# A nanobody against a bacterial dehydratase, change by change

The target is a putative bacterial pterin-4-alpha-carbinolamine dehydratase: MKPTKLNLQEIDLRMLELNTATDQSWQLQGDKLTATYKFSDFPQAFAFMTAVAIHAEKINHHPDWSNAYNKVSFSLSTHEIGGISNLDFVLAEEIRKLAEVFSCN

The starting binder is a 114-residue nanobody: QVQLVESGGGLVQVGGSLRLSCVVSGSVSNLPYMGWYRQAPGKRREMVADISPGGVTLYAGSVKGRFTISRDNAKKTSYLQMNNVKPEDTGVYYCRLLNFPAYWGQGTQVTVSS

Here is the predicted structure of the unmutated complex.
């Protein structure tokens, strides 16, 4: 899938869709899409990251992310277009779905 | 500190109309993504309508065409215009900031009578 740069109205719609059904809020910080997920323990956080990595590889779009014990933080953007693309939202939606499978607090 | 205050709830007859308001107060540096949710007795809280800072809207299928969400950015206020109400619209209506953690209002009761 090829990245497409989104305009402000498209970003607004995707933000509404991403956040409307979840307790874990995704935010816009500059030209990045960010969230932090907290799990019950490190094995759950790491298993979640492993599942995310598999999906990221399938779409050839990888997150800028970090892990500290039971927390996983994401900072998504598409470097090659200098902003937020459709792929950032595709990945964020998969992250949201995967977090529901693991014991996310 | 951010606070949300809902108002405008009450008793309304089937087929009638009601307008809800939600005022955001406190320190908010950016215009929020705002939403309305509702909870009927014995049911989970469900999304009703959302609105972006730029005015993009999203509606639950059960209310589309009957309810309209709007906002006044200067007053930091969201409105939910409820038209042609049905008995299933009965419940507590909550205002929420979508892209902020867990900011909910206290809720306002809407009761649709036949």
């Amino acid at each position: 899938m090829k990245p497409t740069k989104l305009n402000l109205q498209e970003i607004d719609l995707r933000m509404l869709e991403l956040n409307t059904a979840t307790d874990q809020s995704w935010q816009l910080q500059g030209d990045k899409l960010t969230a932090t997920y907290k799990f019950s323990d490190f094995p759950q956080a790491f298993a979640f990251m492993t599942a995310v990595a598999i999906h990221a590889e399938k779409i050839n779009h990888h997150p800028d992310w970090s892990n500290a014990y039971n927390k996983v933080s994401f900072s998504l953007s598409t470097h090659e277009i200098g902003g937020i693309s459709n792929l950032d939202f595709v990945l964020a939606e998969e992250i949201r779905k995967l977090a529901e499978v693991f014991s996310c607090n | 500190q951010v606070q949300l205050v809902e108002s405008g709830g009450g008793l309304v007859q089937v087929g009638g109309s009601l307008r809800l308001s939600c005022v955001v107060s406190g320190s908010v540096s950016n215009l929020p993504y705002m939403g309305w949710y509702r909870q009927a007795p014995g049911k989970r809280r469900e999304m009703v309508a959302d609105i972006s800072p730029g005015g993009v809207t999203l509606y639950a299928g059960s209310v589309k065409g009957r309810f309209t969400i709007s906002r006044d950015n200067a007053k930091k206020t969201s409105y939910l215009q409820m038209n042609n109400v049905k008995p299933e619209d009965t419940g507590v209506y909550y205002c929420r900031l979508l892209n902020f953690p867990a900011y909910w209002g206290q809720g306002t009761q809407v009761t649709v009578s036949s």

The site runs along a target helix, including D12, L13, M15, L16, E17 and N19, then through a loop from T20 to S25 towards a strand bearing Q27. The nanobody's first two binding loops, CDR1 and CDR2, face the helix, while CDR3 and framework residue Y37 meet the target loop. Numbering is sequential along each chain, with no antibody scheme applied.

Every structure and binding effect here is inferred by computation, not observed in an experiment. Each mutant is built on and compared with the current lead, the best design so far.

## The helix face

Binder L58, in CDR2, rests against target L16 and E17. Is binding gained or reduced with L58→F?

Prediction: Reduced. The mutant has no reliable pose, so its contacts are unknown. A rigid aromatic ring may fit this stretch of helix less easily than leucine does. L58 stays.

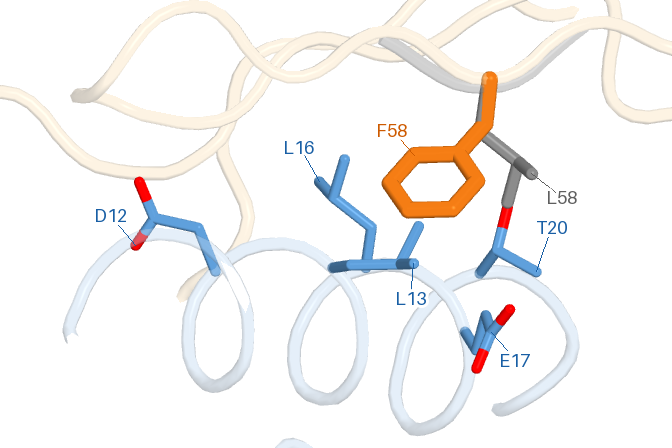
L58→F overlaid on the earlier pose, with the old side chain gray, the new one orange, and target residues including L16, E17 and T20 blue. Dashes in these pictures mark polar contacts in a single prediction; a bond that most other predictions lack is treated as absent in the text.

Binder Y33, in CDR1, hydrogen-bonds to target D12 and lies against D12, M15 and L16. Is the effect of Y33→N on affinity positive, negative, or null?

Prediction: Strongly negative. No convincing complex emerges, and Y33 stays. Asparagine can form hydrogen bonds, but it is probably too short and polar to replace a ring covering methionine and leucine.

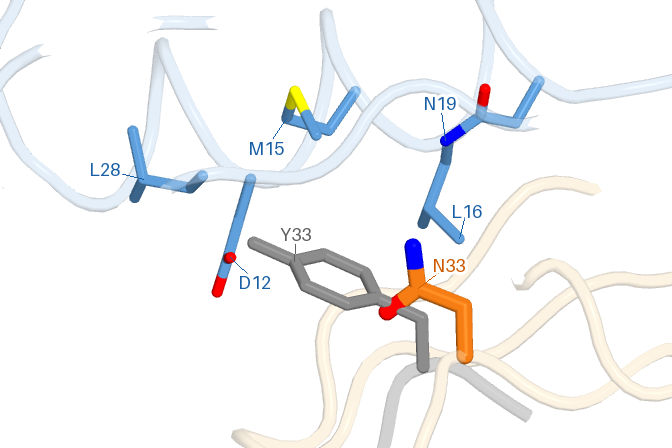
Y33→N beside target D12, M15, L16 and N19.

## CDR3 and the target loop

Binder F100, in CDR3, only grazes target S25. Does F100→N favour binding or disfavour it?

Prediction: Favours it. N100 hydrogen-bonds to target Q24. Elsewhere, binder Y37 gains packing against target A21 and a bond to its backbone, and binder L98 meets target N19, though binder D50 loses its bond to target T20. A small amide likely suits this polar loop better than an underused hydrophobic ring. This mutant becomes the current lead.

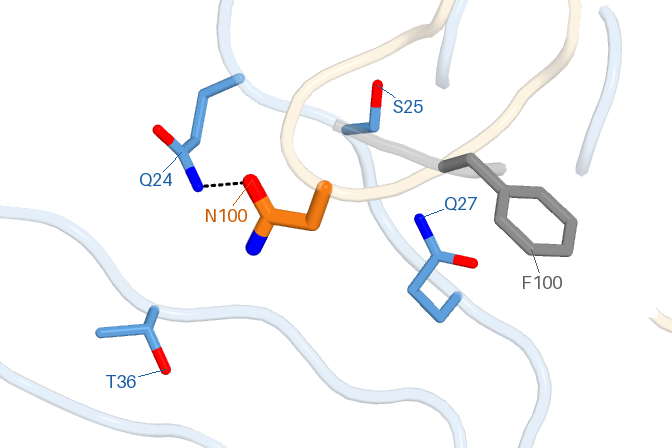
F100→N near target Q24, S25 and Q27, with the old binder overlaid on the new pose.

Binder I51 brushes target L16, binder S52 touches and hydrogen-bonds to target D12, and binder L98 sits against target N19 and S25. Do I51→S, S52→A and L98→Q confer improved recognition of the target?

Prediction: No; recognition is about the same. S51 still brushes target L16, and A52 touches target D12 without the bond. Q98 stays against target S25 and hydrogen-bonds to N19 and the W26 backbone, while binder N100 adds a bond to the target S25 backbone. Gains and losses may cancel. The lead is unchanged.

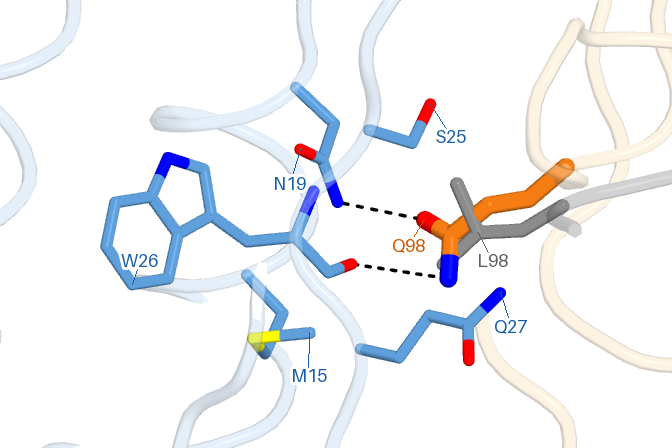
L98→Q among target N19, S25 and W26.

Binder Y33 covers target D12, M15 and L16, binder P53 in CDR2 just reaches D12, and binder R96 in CDR3 hydrogen-bonds to the target N19 backbone. Is binding gained or reduced with Y33→F, P53→A and R96→D?

Prediction: Greatly reduced. The mutant cannot be placed with confidence and is dropped. Phenylalanine lacks tyrosine's hydroxyl, and aspartate cannot donate a hydrogen bond to a backbone carbonyl as arginine can. Either loss could matter, but the three changes cannot be judged separately.

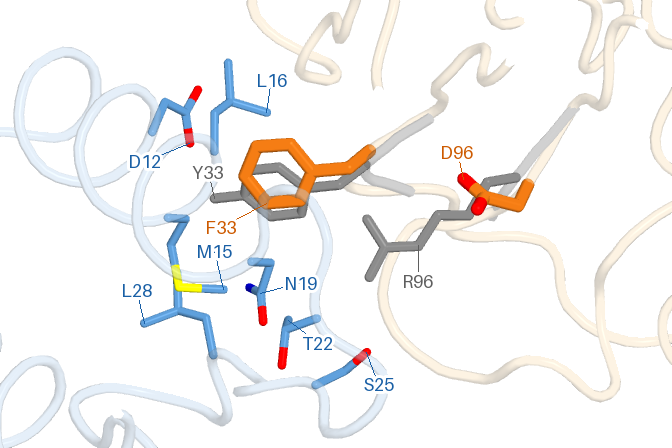
Y33→F and R96→D overlaid on the earlier pose, near target D12, M15, L16, N19 and T22.

Binder V56, in CDR2, nestles against target Q9, D12 and L13. In CDR3, R96 bonds to the target N19 backbone and L98 touches target N19 and S25. Is the effect of V56→F, R96→V and L98→D on affinity positive, negative, or null?

Prediction: Strongly negative. There is no dependable pose, and the lead stands. Added bulk at the helix, a missing hydrogen-bond donor and a new charge by the loop are all plausible causes.

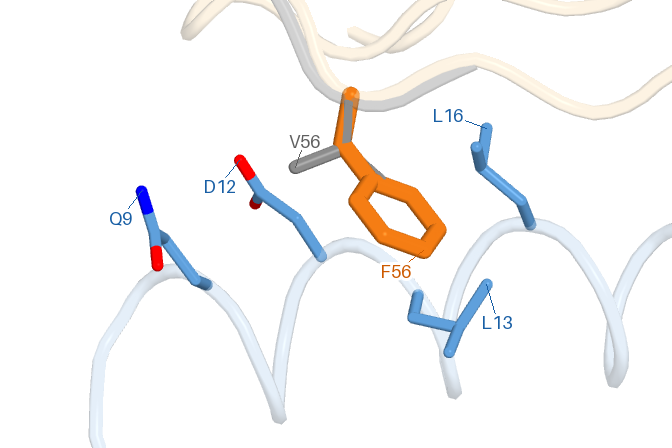
V56→F overlaid on the earlier pose, beside target Q9, D12, L13 and L16.

Binder N99, in CDR3, uses its backbone to hydrogen-bond to target S25. Does N99→V favour binding or disfavour it?

Prediction: Disfavours it. The backbone bond survives and binder N100 settles against target S25. However, binder L98 loses its packing with target N19 and S25, as does binder Y37 with target A21. Branched valine may shift CDR3 at its neighbours' expense. The lead keeps N99.

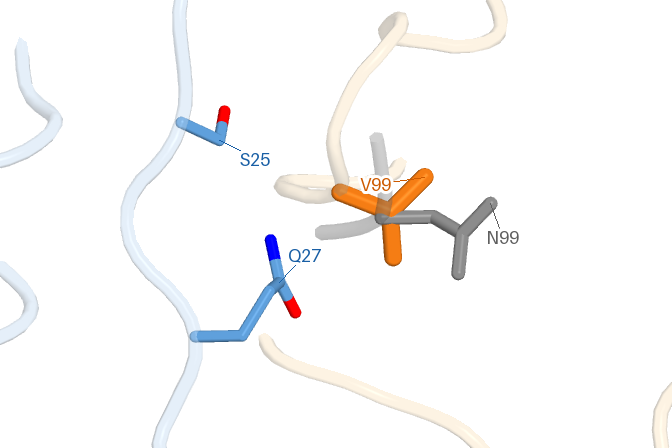
N99→V beside target S25 and Q27.

## CDR1 and its partners

Along the helix, binder Y33 meets target D12, M15 and L16, binder V56 meets Q9, D12 and L13, and binder L58 meets L16 and E17. Do Y33→H, V56→P and L58→I confer improved recognition of the target?

Prediction: No, recognition worsens sharply. No trustworthy complex forms, and the changes are discarded. A smaller ring, a constrained backbone and a differently branched side chain may together reshape too much of the helix-facing surface.

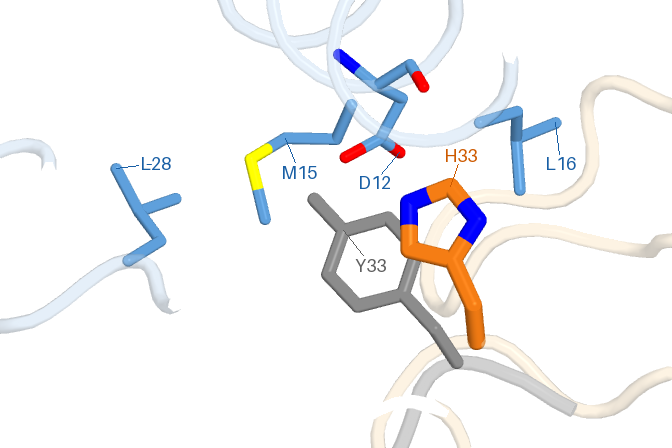
Y33→H overlaid on the earlier pose, near target D12, M15 and L16.

Binder V28, in CDR1, makes no lasting contact with the target. Is binding gained or reduced with V28→I?

Prediction: Neither; it's essentially unchanged. I28 also stays clear of the target, which probably explains why its extra carbon matters little, although binder N100 picks up a bond to the target S25 backbone. The lead keeps V28.

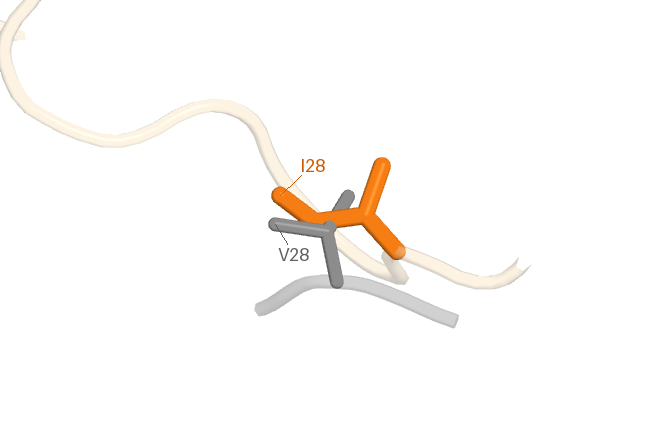
V28→I, with no target residue close enough to show.

Binder Y33 bonds to target D12 and covers M15 and L16, binder L58 leans on target L16 and E17, and binder R96 bonds to the target N19 backbone. Is the effect of Y33→R, L58→F and R96→H on affinity positive, negative, or null?

Prediction: Strongly negative. The mutant finds no clear pose and is set aside. L58→F was already unfavourable alone. Putting a charge by the hydrophobic patch and shortening binder residue 96 may add to the cost.

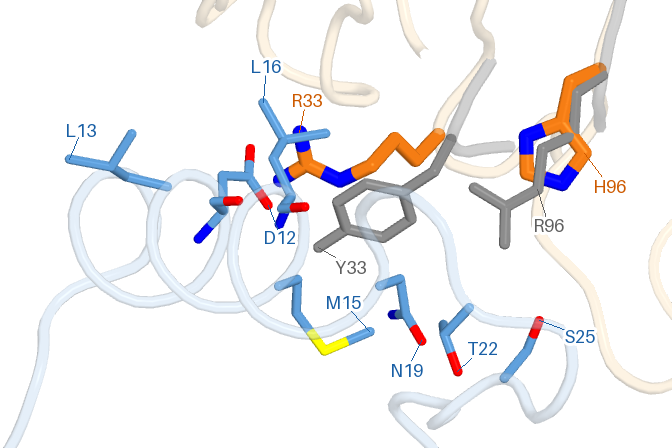
Y33→R and R96→H overlaid on the earlier pose, near target D12, M15, L16, N19 and T22.

## The two ends of the site

At one end, binder V56 touches target Q9, D12 and L13. At the other, the binder's N99 backbone bonds to target S25, and its N100 to target Q24. Do V56→S, N99→P and N100→R favour binding or disfavour it?

Prediction: They strongly disfavour it. No reliable pose appears, and the lead holds. Proline removes a backbone NH and restricts the loop, while arginine replaces a compact amide with a long, charged chain. Either might disrupt CDR3, but no change is isolated here.

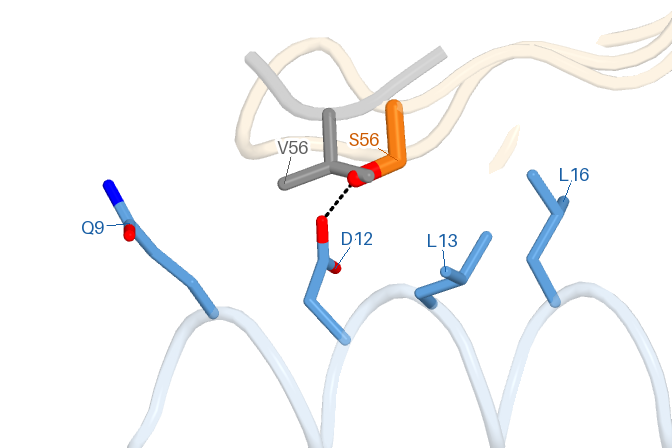
V56→S beside target Q9, D12, L13 and L16.

Binder V56 still touches target Q9, D12 and L13, and binder N99 bonds to target S25, while P101 in CDR3 has no consistent target contact. Do V56→S, N99→V and P101→T confer improved recognition of the target?

Prediction: Yes, recognition improves. S56 hydrogen-bonds to target D12 and touches L13, V99 keeps the backbone bond to target S25, and T101 skims target D23 and Q24. Binder D50 regains its bond to target T20, which binder L58 now touches, and binder N100 pairs backbone to backbone with target S25. Meanwhile, target D12 loses its bond to binder Y33 and its packing with binder Y33 and S52.

Serine's hydroxyl suits an aspartate, and removing proline may let CDR3 accommodate a valine that was unfavourable alone. The credit belongs to the combination, and all three changes enter the current lead.

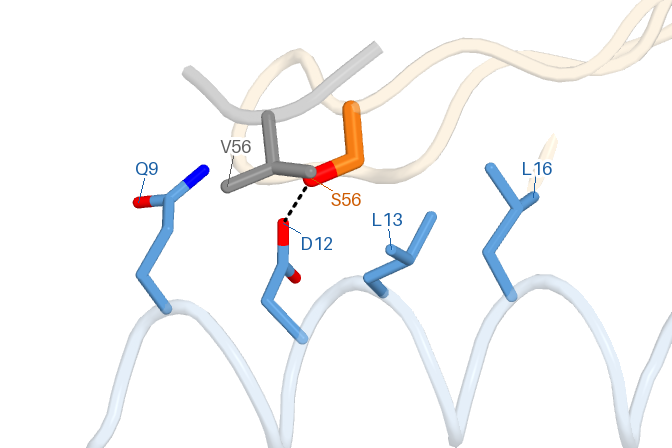
V56→S with target Q9, D12, L13 and L16 around it.

## In and around CDR2

In the current lead, binder P53 has no persistent contact with the target. Is binding gained or reduced with P53→K?

Prediction: Gained. K53 makes no steady contact either, so the contacts do not explain the result. A more flexible loop or longer-range attraction to acidic target residues is possible. K53 joins the lead.

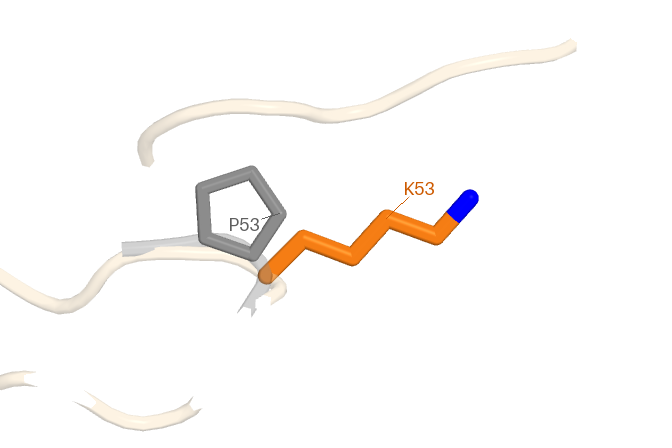
P53→K, with no target residue near enough to draw.

Binder S52 hydrogen-bonds to target D12. Is the effect of S52→V on affinity positive, negative, or null?

Prediction: Strongly negative. The mutant has no credible pose, so S52 stays. Alanine was tolerated here alongside other changes in an earlier lead, which suggests that valine's branched bulk may matter as well as the missing hydroxyl.

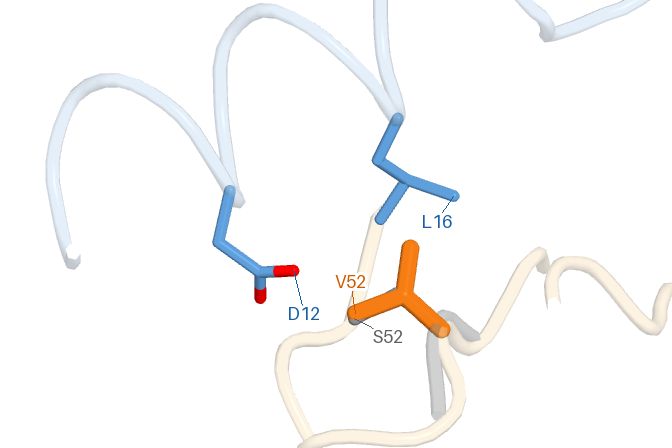
S52→V overlaid on the earlier pose, beside target D12 and L16.

Binder D50 touches target L16 and bonds to T20, binder I51 grazes L16, and binder S56 bonds to D12 while touching D12 and L13. Do D50→N, I51→T and S56→V favour binding or disfavour it?

Prediction: They disfavour it. N50 and T51 keep their predecessors' contacts, while V56 lies against target D12, L13 and L16 without the hydrogen bond. Binder Y37 leaves target A21 and bonds to the T20 backbone. The lost serine bond or this shift could contribute, though neither is isolated. The lead is retained.

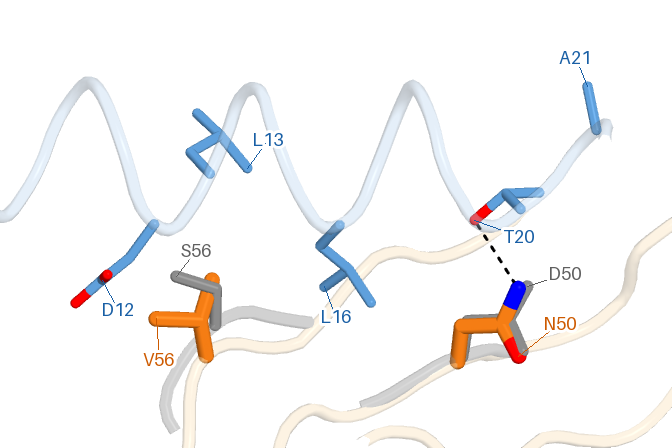
S56→V and D50→N near target D12, L13, L16, T20 and A21.

Binder M34, in neighbouring CDR1, has no regular contact with the target. Does M34→L confer improved recognition?

Prediction: No; recognition is essentially unaffected. L34 does not engage the target either, and one hydrophobic side chain probably just stands in for another. M34 stays.

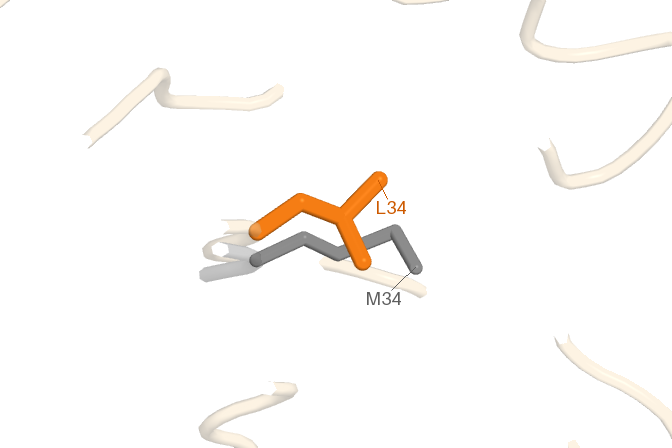
M34→L, with no target residue close enough to appear.

## The whole interface

The best design overall carries P53→K, V56→S, N99→V, F100→N and P101→T: QVQLVESGGGLVQVGGSLRLSCVVSGSVSNLPYMGWYRQAPGKRREMVADISKGGSTLYAGSVKGRFTISRDNAKKTSYLQMNNVKPEDTGVYYCRLLVNTAYWGQGTQVTVSS

It is predicted to bind far better than the starting nanobody, and its interface is modelled with confidence.

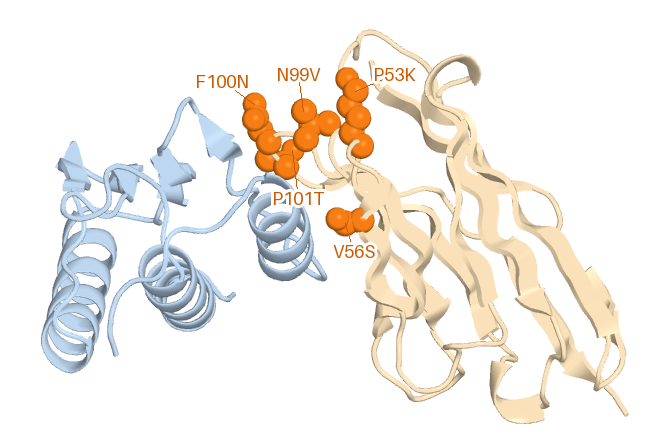
The final complex, with the target pale blue, the binder pale orange, and side chains that differ from the start as orange spheres.

## What this target wants from a binder

On the helix, the predictions favour small hydroxyl groups next to hydrophobic cover. Binder S52 and S56 both hydrogen-bond to target D12. Binder Y33 covers target M15, L16 and N19 and now bonds to N19, while binder L58 lies across target L16, E17 and T20. Binder D50 touches target L16 and supplies a polar partner for T20.

Along the loop, they favour hydrogen bonds, many of them to the target's backbone. Binder Y37 reaches the backbone of target A21, and binder R96 that of N19 and T22. The binder's V99 and N100 backbones hold target S25, and the small, polar N100 also bonds to target Q27. Binder L98 adds packing against target N19 and S25, as does binder A102 against target D23. Lysine is preferred to proline at binder position 53, for reasons the contacts do not reveal.

The predictions argue against giving the binder branched bulk at 52, phenylalanine at 58, a short amide at 33, or valine at 99 without its companion changes. Every mutant that replaces binder Y33 or R96 is predicted to bind far worse, so both look worth keeping, although R96 was never changed alone.